The target is filamentous hemagglutinin from Pseudomonadaceae.

Target sequence: MPRIDVVSLVGSAVPAELRADGHMACWLLMVDGQPKAGPFASREAALACQAVWLLSTAARREGDSLLA

Starting minibinder sequence: SAQTEFDAALKRITDNMMIVLHNPGLTLKEFLEIESSIKKDYKLMLEILKNNPIESNLTKEEYVEKWDFLMGFLGEQHKKVVARDKANQ

Predicted complex (target, then binder):
Amino acid sequence: MPRIDVVSLVGSAVPAELRADGHMACWLLMVDGQPKAGPFASREAALACQAVWLLSTAARREGDSLLA
Amino acid sequence: SAQTEFDAALKRITDNMMIVLHNPGLTLKEFLEIESSIKKDYKLMLEILKNNPIESNLTKEEYVEKWDFLMGFLGEQHKKVVARDKANQ
């Protein structure tokens, strides 16, 4: 299973577009140390994205098609 | 096959959830269609799991926990989209 983490960015690390909308924090989805989704303006959105990613990767089986 | 049907339903769910997550400006009509599709596909996956041996590493409590969280998130997003639609009228 890949490592899927939600990490926060705060202050000046928050993209200017989100800061202009009043967001002082944002959240990224990291997969195996690489940013793959976000930034999200809410932690709940990032956690939802994490859940989606977990479900997607857990359902895909690499050796599944070798029965022929 | 049941496996193919399960995988397709799960792929549709994940694609549709990513649309919701990456498009905060969805209209109410667009959101309701996507939400309905997600719920329909999840029910289909549960039926397939009950009736078929699915070759997957996913049949854990963690899977159900993640779905419960996603359904909660969709409920909160539903409230936000409805409120935005009302404000735009």

Nothing here is measured; all structures and effects on binding are computed predictions.

## Mutant 1: position 66

Swapped into the starting design, the lysine 66 to phenylalanine change does not appreciably alter predicted binding. Lys66, in binder helix 3, rests against target Leu55, and the aromatic ring also reaches target Ala51 and Leu54. The wider nonpolar contact brings no evident benefit, so the start remains the working design.

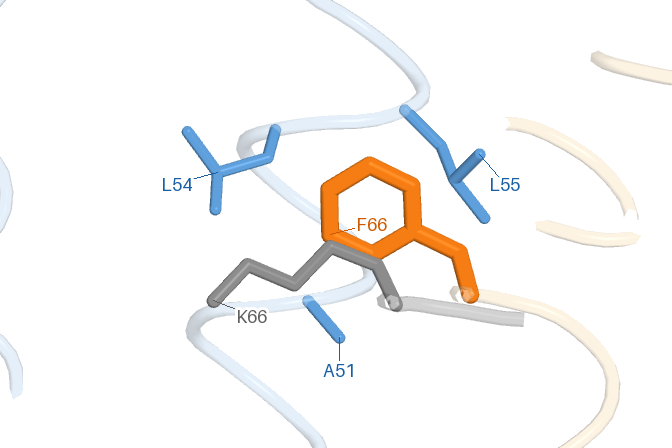
Binder lysine 66 (gray) to phenylalanine (orange), with target Ala51, Leu54 and Leu55 (blue). The close-ups each come from a single predicted structure, whose polar contacts are dashed; the text counts only contacts that most of the models share.

## Mutant 2: positions 7 and 62

The mutant combining aspartate 7 to asparagine with glutamate 62 to aspartate shows roughly unchanged predicted affinity. Binder Asp7 grazes target Ala59 and Arg61, and Asn7 only Ala59. Neither residue at binder position 62 engages the target consistently. These peripheral, conservative changes are not kept.

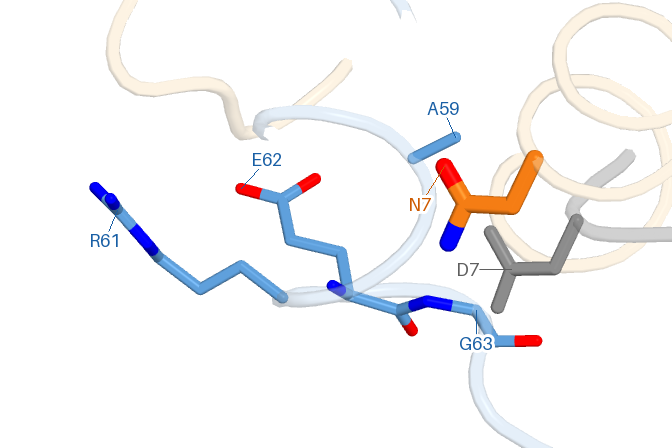
Binder aspartate 7 to asparagine, near target Ala59 and Arg61.

## Mutant 3: position 21

Following leucine 21 to methionine, the complex is predicted to be less stable. Leu21, in binder helix 1, lies against target Ala45, Ala48 and Cys49, whereas the mutant cannot be placed reliably. A longer, more flexible side chain may suit these small residues poorly, though no contacts are available to confirm this. Leucine stays.

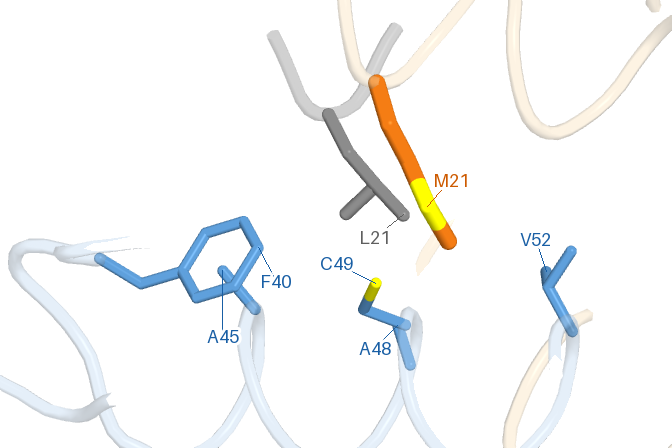
Binder leucine 21 to methionine, near target Ala45, Ala48 and Cys49.

## Mutant 4: position 21

In this model, leucine 21 to isoleucine appears to leave the binder far better at binding the target. Ile21 keeps target Ala45, Ala48 and Cys49 and adds Phe40. The binder shifts, bringing its His22 onto target Phe40 and its Asn57 away from target Ala58. Isoleucine matches leucine in size but branches nearer the backbone, so shape probably accounts for the gain. This becomes the working design.

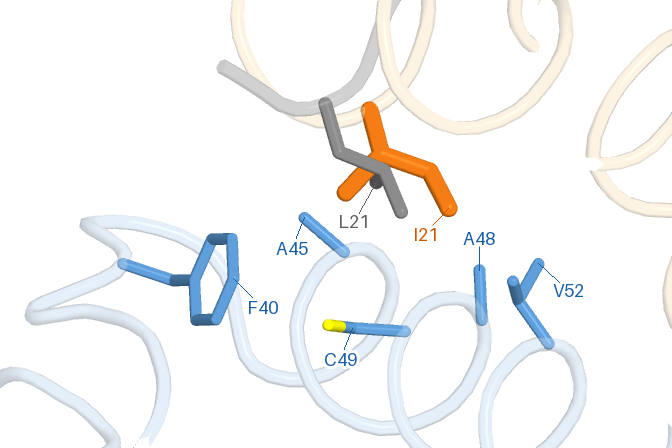
Binder leucine 21 to isoleucine, near target Phe40, Ala45, Ala48 and Cys49.

## Mutant 5: positions 21 and 60

Introduced together, isoleucine 21 to valine and lysine 60 to leucine severely impair predicted binding. The binder moves, and its shorter Val21 retains target Phe40, Ala48 and Cys49 but loses Ala45. Binder position 60 gives up a marginal contact with target Ala68. Valine may underfill the site, but the two effects cannot be separated. Neither change is kept.

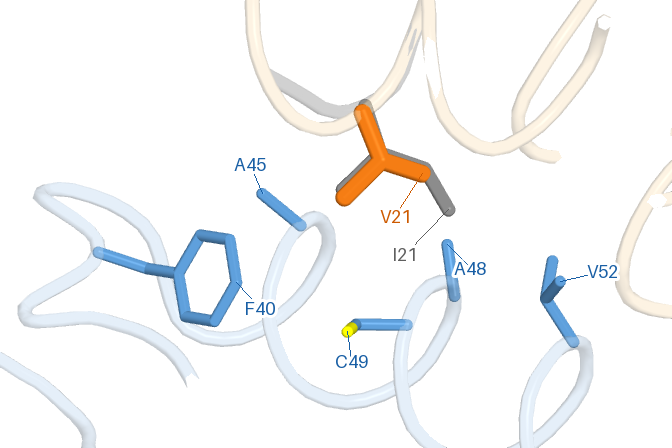
Binder isoleucine 21 to valine, near target Phe40, Ala45, Ala48 and Cys49.

## Mutant 6: position 57

The asparagine 57 to lysine mutant is about level with the working design in predicted affinity. In the binder's loop, Asn57 only brushes target Met1, Ala58 and Arg61. Lys57 settles against Met1 and Ala58, forming a backbone-to-backbone hydrogen bond with the latter. The closer contact yields no clear advantage, and the change is set aside.

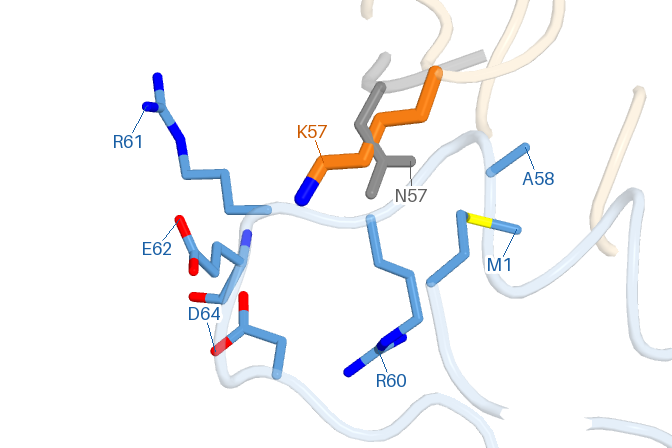
Binder asparagine 57 to lysine, near target Met1, Ala58 and Arg61.

## Mutant 7: position 63

Following tyrosine 63 to threonine, the modelled complex is more stable. Tyr63, in binder helix 3, contacts target Leu55 and Leu66, whereas threonine scarcely reaches Leu55. The binder repositions, and its Asn57 gains packing and a backbone hydrogen bond with target Ala58. Removing the bulky ring may let the loop seat more closely. The change is carried forward.

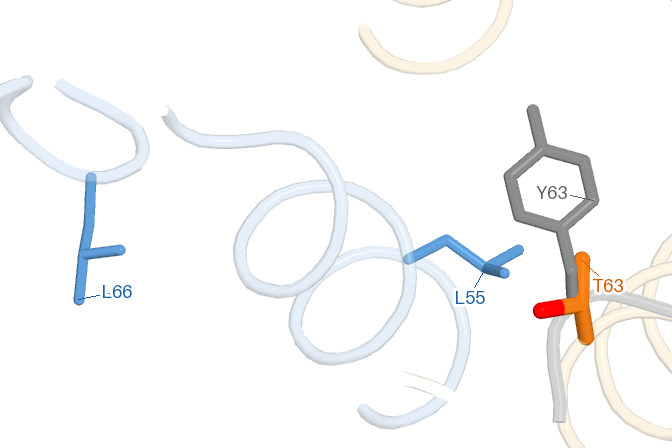
Binder tyrosine 63 to threonine, near target Leu55 and Leu66.

## Mutant 8: position 21

In this model, returning isoleucine 21 to leucine appears to make binding far weaker. Leucine still meets target Ala45, Ala48 and Cys49 but no longer Phe40. This mirrors mutant 4 and suggests that reaching the aromatic ring is part of isoleucine's advantage. The working design keeps Ile21.

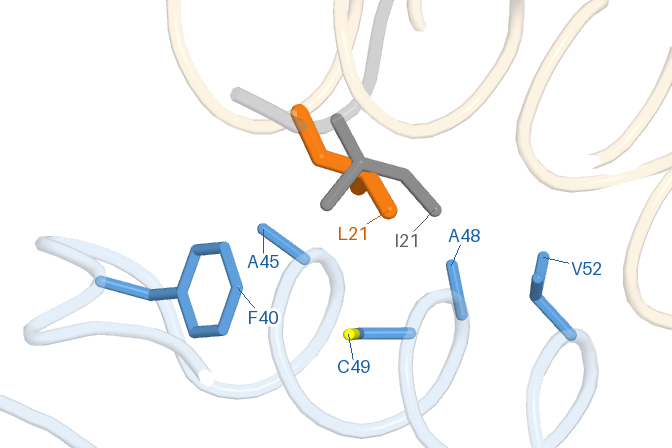
Binder isoleucine 21 to leucine, near target Phe40, Ala45, Ala48 and Cys49.

## Mutant 9: positions 14 and 57

Swapped into the working design, threonine 14 to alanine and asparagine 57 to lysine boost predicted binding. Binder Thr14 sits against target Val52, while the smaller Ala14 only skims Val52 and Ser56. Binder Lys57 preserves asparagine's contacts with target Met1 and Ala58, including the backbone hydrogen bond.

These contacts do not explain the gain. Alanine's preference for helices may help, and lysine alone was neutral in mutant 6, but that was a different background, so neither change can be credited separately. Both are carried forward.

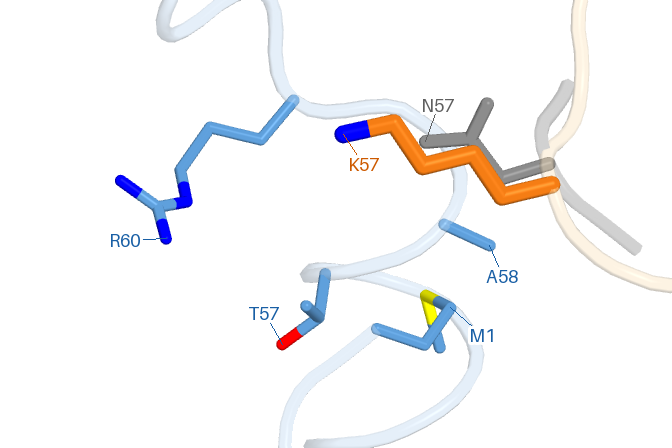
Binder asparagine 57 to lysine, near target Met1, Thr57, Ala58 and Arg60.

## Mutant 10: position 70

The leucine 70 to serine mutant shows a large loss of predicted affinity. Leu70, in binder helix 3, covers target Ala48, Ala51 and Val52; with serine, no dependable bound arrangement emerges. A small polar side chain probably cannot replace leucine on this hydrophobic stretch of helix. Leu70 is retained.

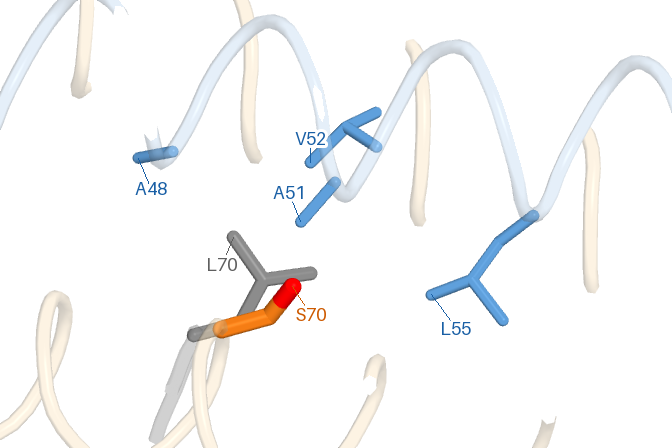
Binder leucine 70 to serine, near target Ala48, Ala51 and Val52.

## Mutant 11: position 58

Following leucine 58 to phenylalanine, the complex is expected to be much less stable. Leu58, in the binder's loop, contacts target Ala58, and phenylalanine touches target Met1 as well. The contacts alone do not account for the loss, although a rigid ring may be hard to accommodate here. The change is discarded.

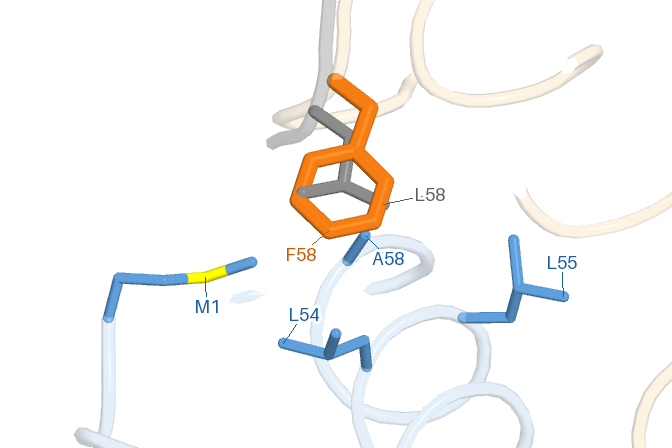
Binder leucine 58 to phenylalanine, near target Met1, Leu54 and Ala58.

## Mutant 12: position 73

In this model, phenylalanine 73 to tryptophan appears to leave the binder no better or worse at binding the target. Either ring, projecting from binder helix 3, lies across target Glu44, Ala45 and Ala48, although binder Ile21 loses contact with Ala45 in the mutant. The site seems to tolerate a larger aromatic without rewarding it. Phe73 stays.

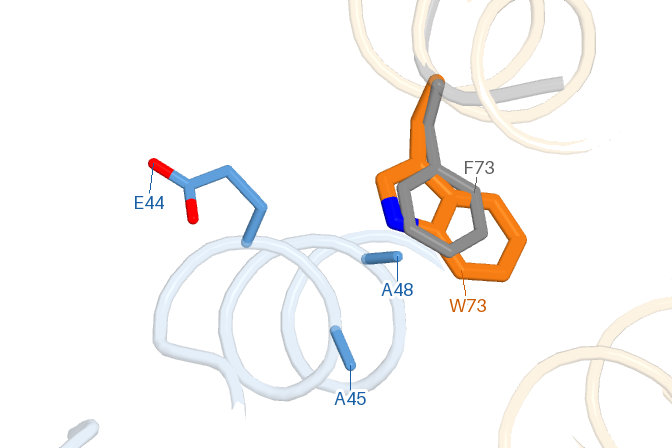
Binder phenylalanine 73 to tryptophan, near target Glu44, Ala45 and Ala48.

## Mutant 13: position 67

Placed in the working design, the tryptophan 67 to phenylalanine change has little effect on predicted binding. Both rings contact target Leu55, so the smaller one seems sufficient. Nearby, binder Phe69 trades target Ala48 for Ala51, which binder Lys66 releases. Trp67 is retained.

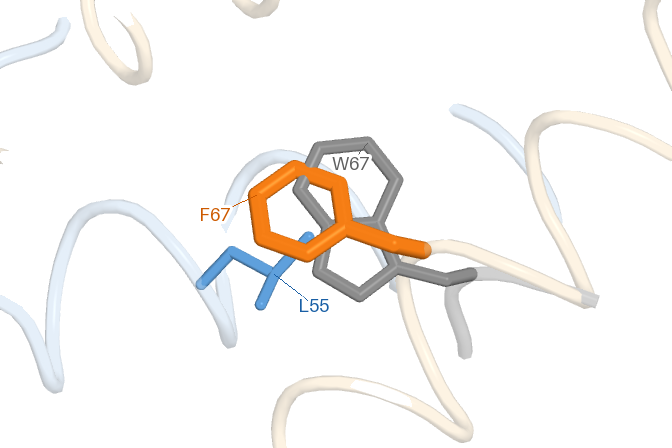
Binder tryptophan 67 to phenylalanine, beside target Leu55.

## Mutant 14: position 58

The leucine 58 to isoleucine mutant roughly matches the working design in predicted affinity. Isoleucine keeps target Ala58 and adds Met1 and Leu54. Taken with mutant 11, this suggests that a medium aliphatic side chain matters more here than additional contacts. Leu58 stays.

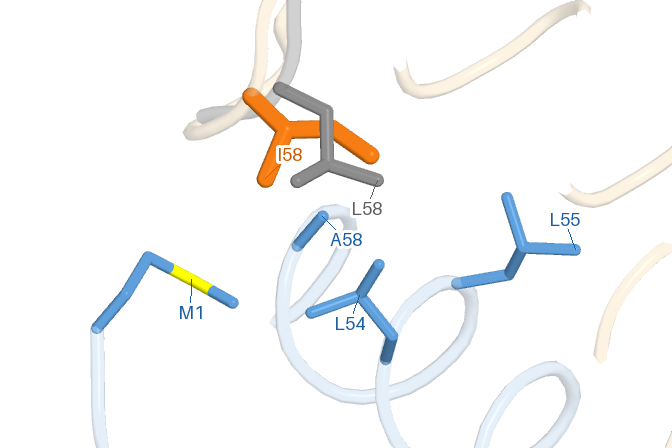
Binder leucine 58 to isoleucine, near target Met1, Leu54 and Ala58.

## Mutant 15: positions 21 and 58

Following isoleucine 21 to valine and leucine 58 to proline, the computed complex is far less stable. The binder shifts, and its Val21 holds target Phe40 and Ala45 but loses Ala48 and Cys49. Binder Pro58 leaves target Ala58 and merely grazes target Glu62, while binder Lys57 loses its packing and backbone hydrogen bond. Proline may distort the loop and valine may pack incompletely, but their shares are unresolved. Neither is kept.

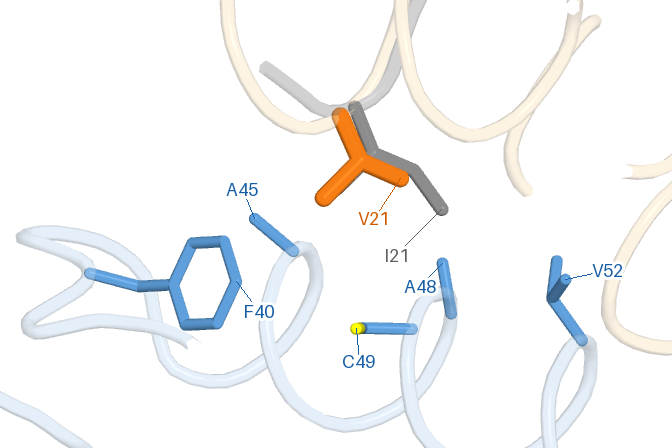
Binder isoleucine 21 to valine, near target Phe40, Ala45, Ala48 and Cys49.

## Mutant 16: positions 55 and 58

In this model, glutamate 55 to lysine with leucine 58 to phenylalanine appears to weaken binding greatly. Binder Glu55 forms a salt bridge with target Arg61; the positively charged lysine loses it and only brushes target Ala59. Binder Phe58 keeps target Ala58 and adds Leu54. Charge reversal is plausibly unfavorable, but phenylalanine alone causes a large loss in mutant 11, leaving the bridge's value uncertain. Both changes are discarded.

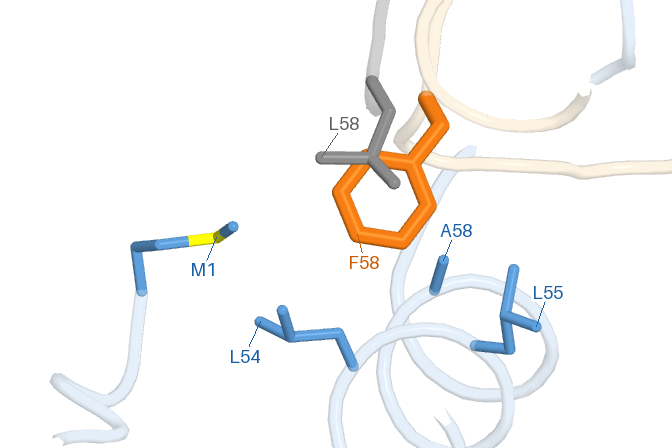
Binder leucine 58 to phenylalanine, near target Leu54, Leu55 and Ala58.

## Mutant 17: position 21

Swapped into the working design, which now includes Ala14 and Lys57, the isoleucine 21 to leucine change impairs predicted binding. Leu21 keeps target Ala45, Ala48 and Cys49, but both it and binder His22 lose target Phe40. A new contact between binder Lys57 and target Arg61 apparently does not make up the difference. Ile21 stays.

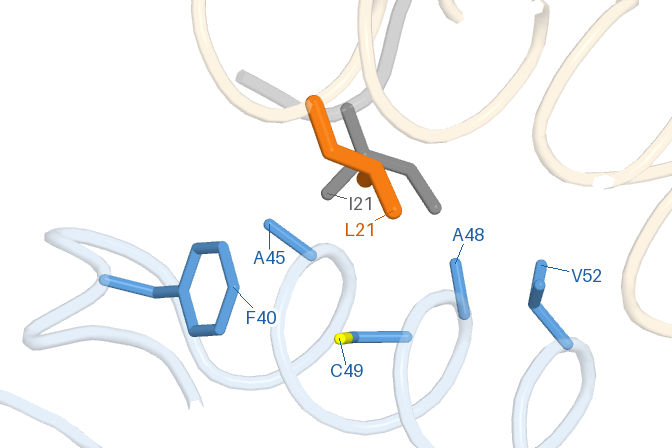
Binder isoleucine 21 to leucine, near target Phe40, Ala45, Ala48 and Cys49.

## Mutant 18: position 73

The phenylalanine 73 to glutamate mutant shows a steep fall in predicted affinity. The ring spans target Glu44, Ala45 and Ala48, whereas glutamate contacts only Glu44. Uncovering the alanines and bringing like charges together probably both contribute. The change is not kept.

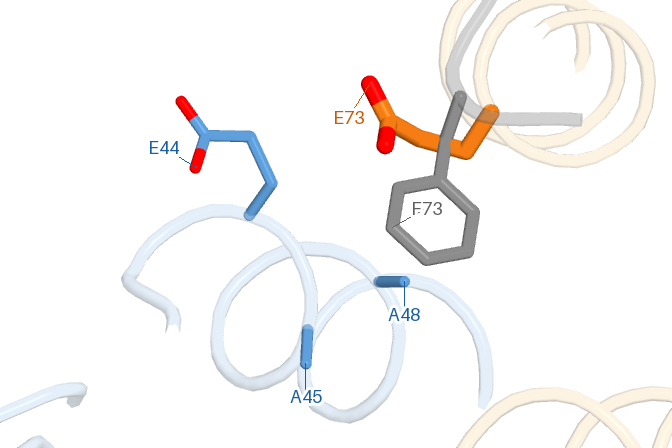
Binder phenylalanine 73 to glutamate, near target Glu44, Ala45 and Ala48.

## Final design

Mutant 9 is the best design overall, with far better predicted binding than the start and a confidently modelled interface. It carries threonine 14 to alanine, leucine 21 to isoleucine, asparagine 57 to lysine and tyrosine 63 to threonine.

Final sequence: SAQTEFDAALKRIADNMMIVIHNPGLTLKEFLEIESSIKKDYKLMLEILKNNPIESKLTKEETVEKWDFLMGFLGEQHKKVVARDKANQ

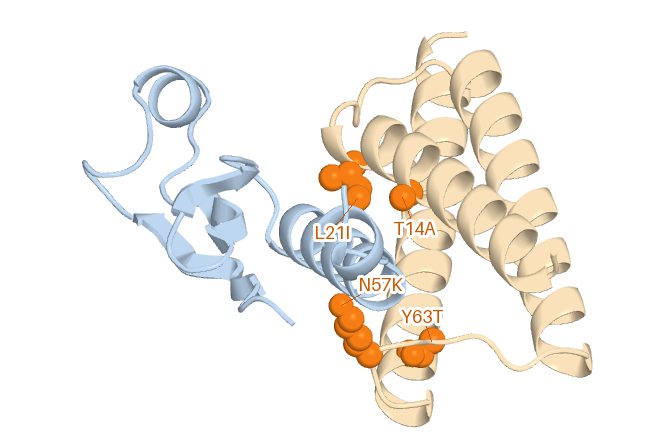
The final complex, with the target pale blue, the binder pale orange and side chains that differ from the start as orange spheres.

The predictions favor a well-fitted hydrophobic face along the target helix from Glu44 to Ala58. Binder position 21 prefers isoleucine, the only residue tried that reaches target Phe40 while holding Ala45, Ala48 and Cys49. Binder position 70 favors leucine over target Ala48, Ala51 and Val52, and position 73 an aromatic ring, either phenylalanine or tryptophan. Binder Met17 and Met18 also cover target Val52, while binder Leu10, Lys66 and an aromatic at 67 meet target Leu55.

In the binder's loop, the predictions favor leucine or isoleucine at 58, accompanied by a backbone hydrogen bond from residue 57 to target Ala58 and a salt bridge from Glu55 to target Arg61. At binder position 63, threonine is preferred to tyrosine despite touching less of the target.

They argue against leucine or methionine at binder position 21, phenylalanine at 58, serine at 70 and glutamate at 73. Valine at 21, lysine at 55 and proline at 58 are also suspect, although each appears only alongside another change.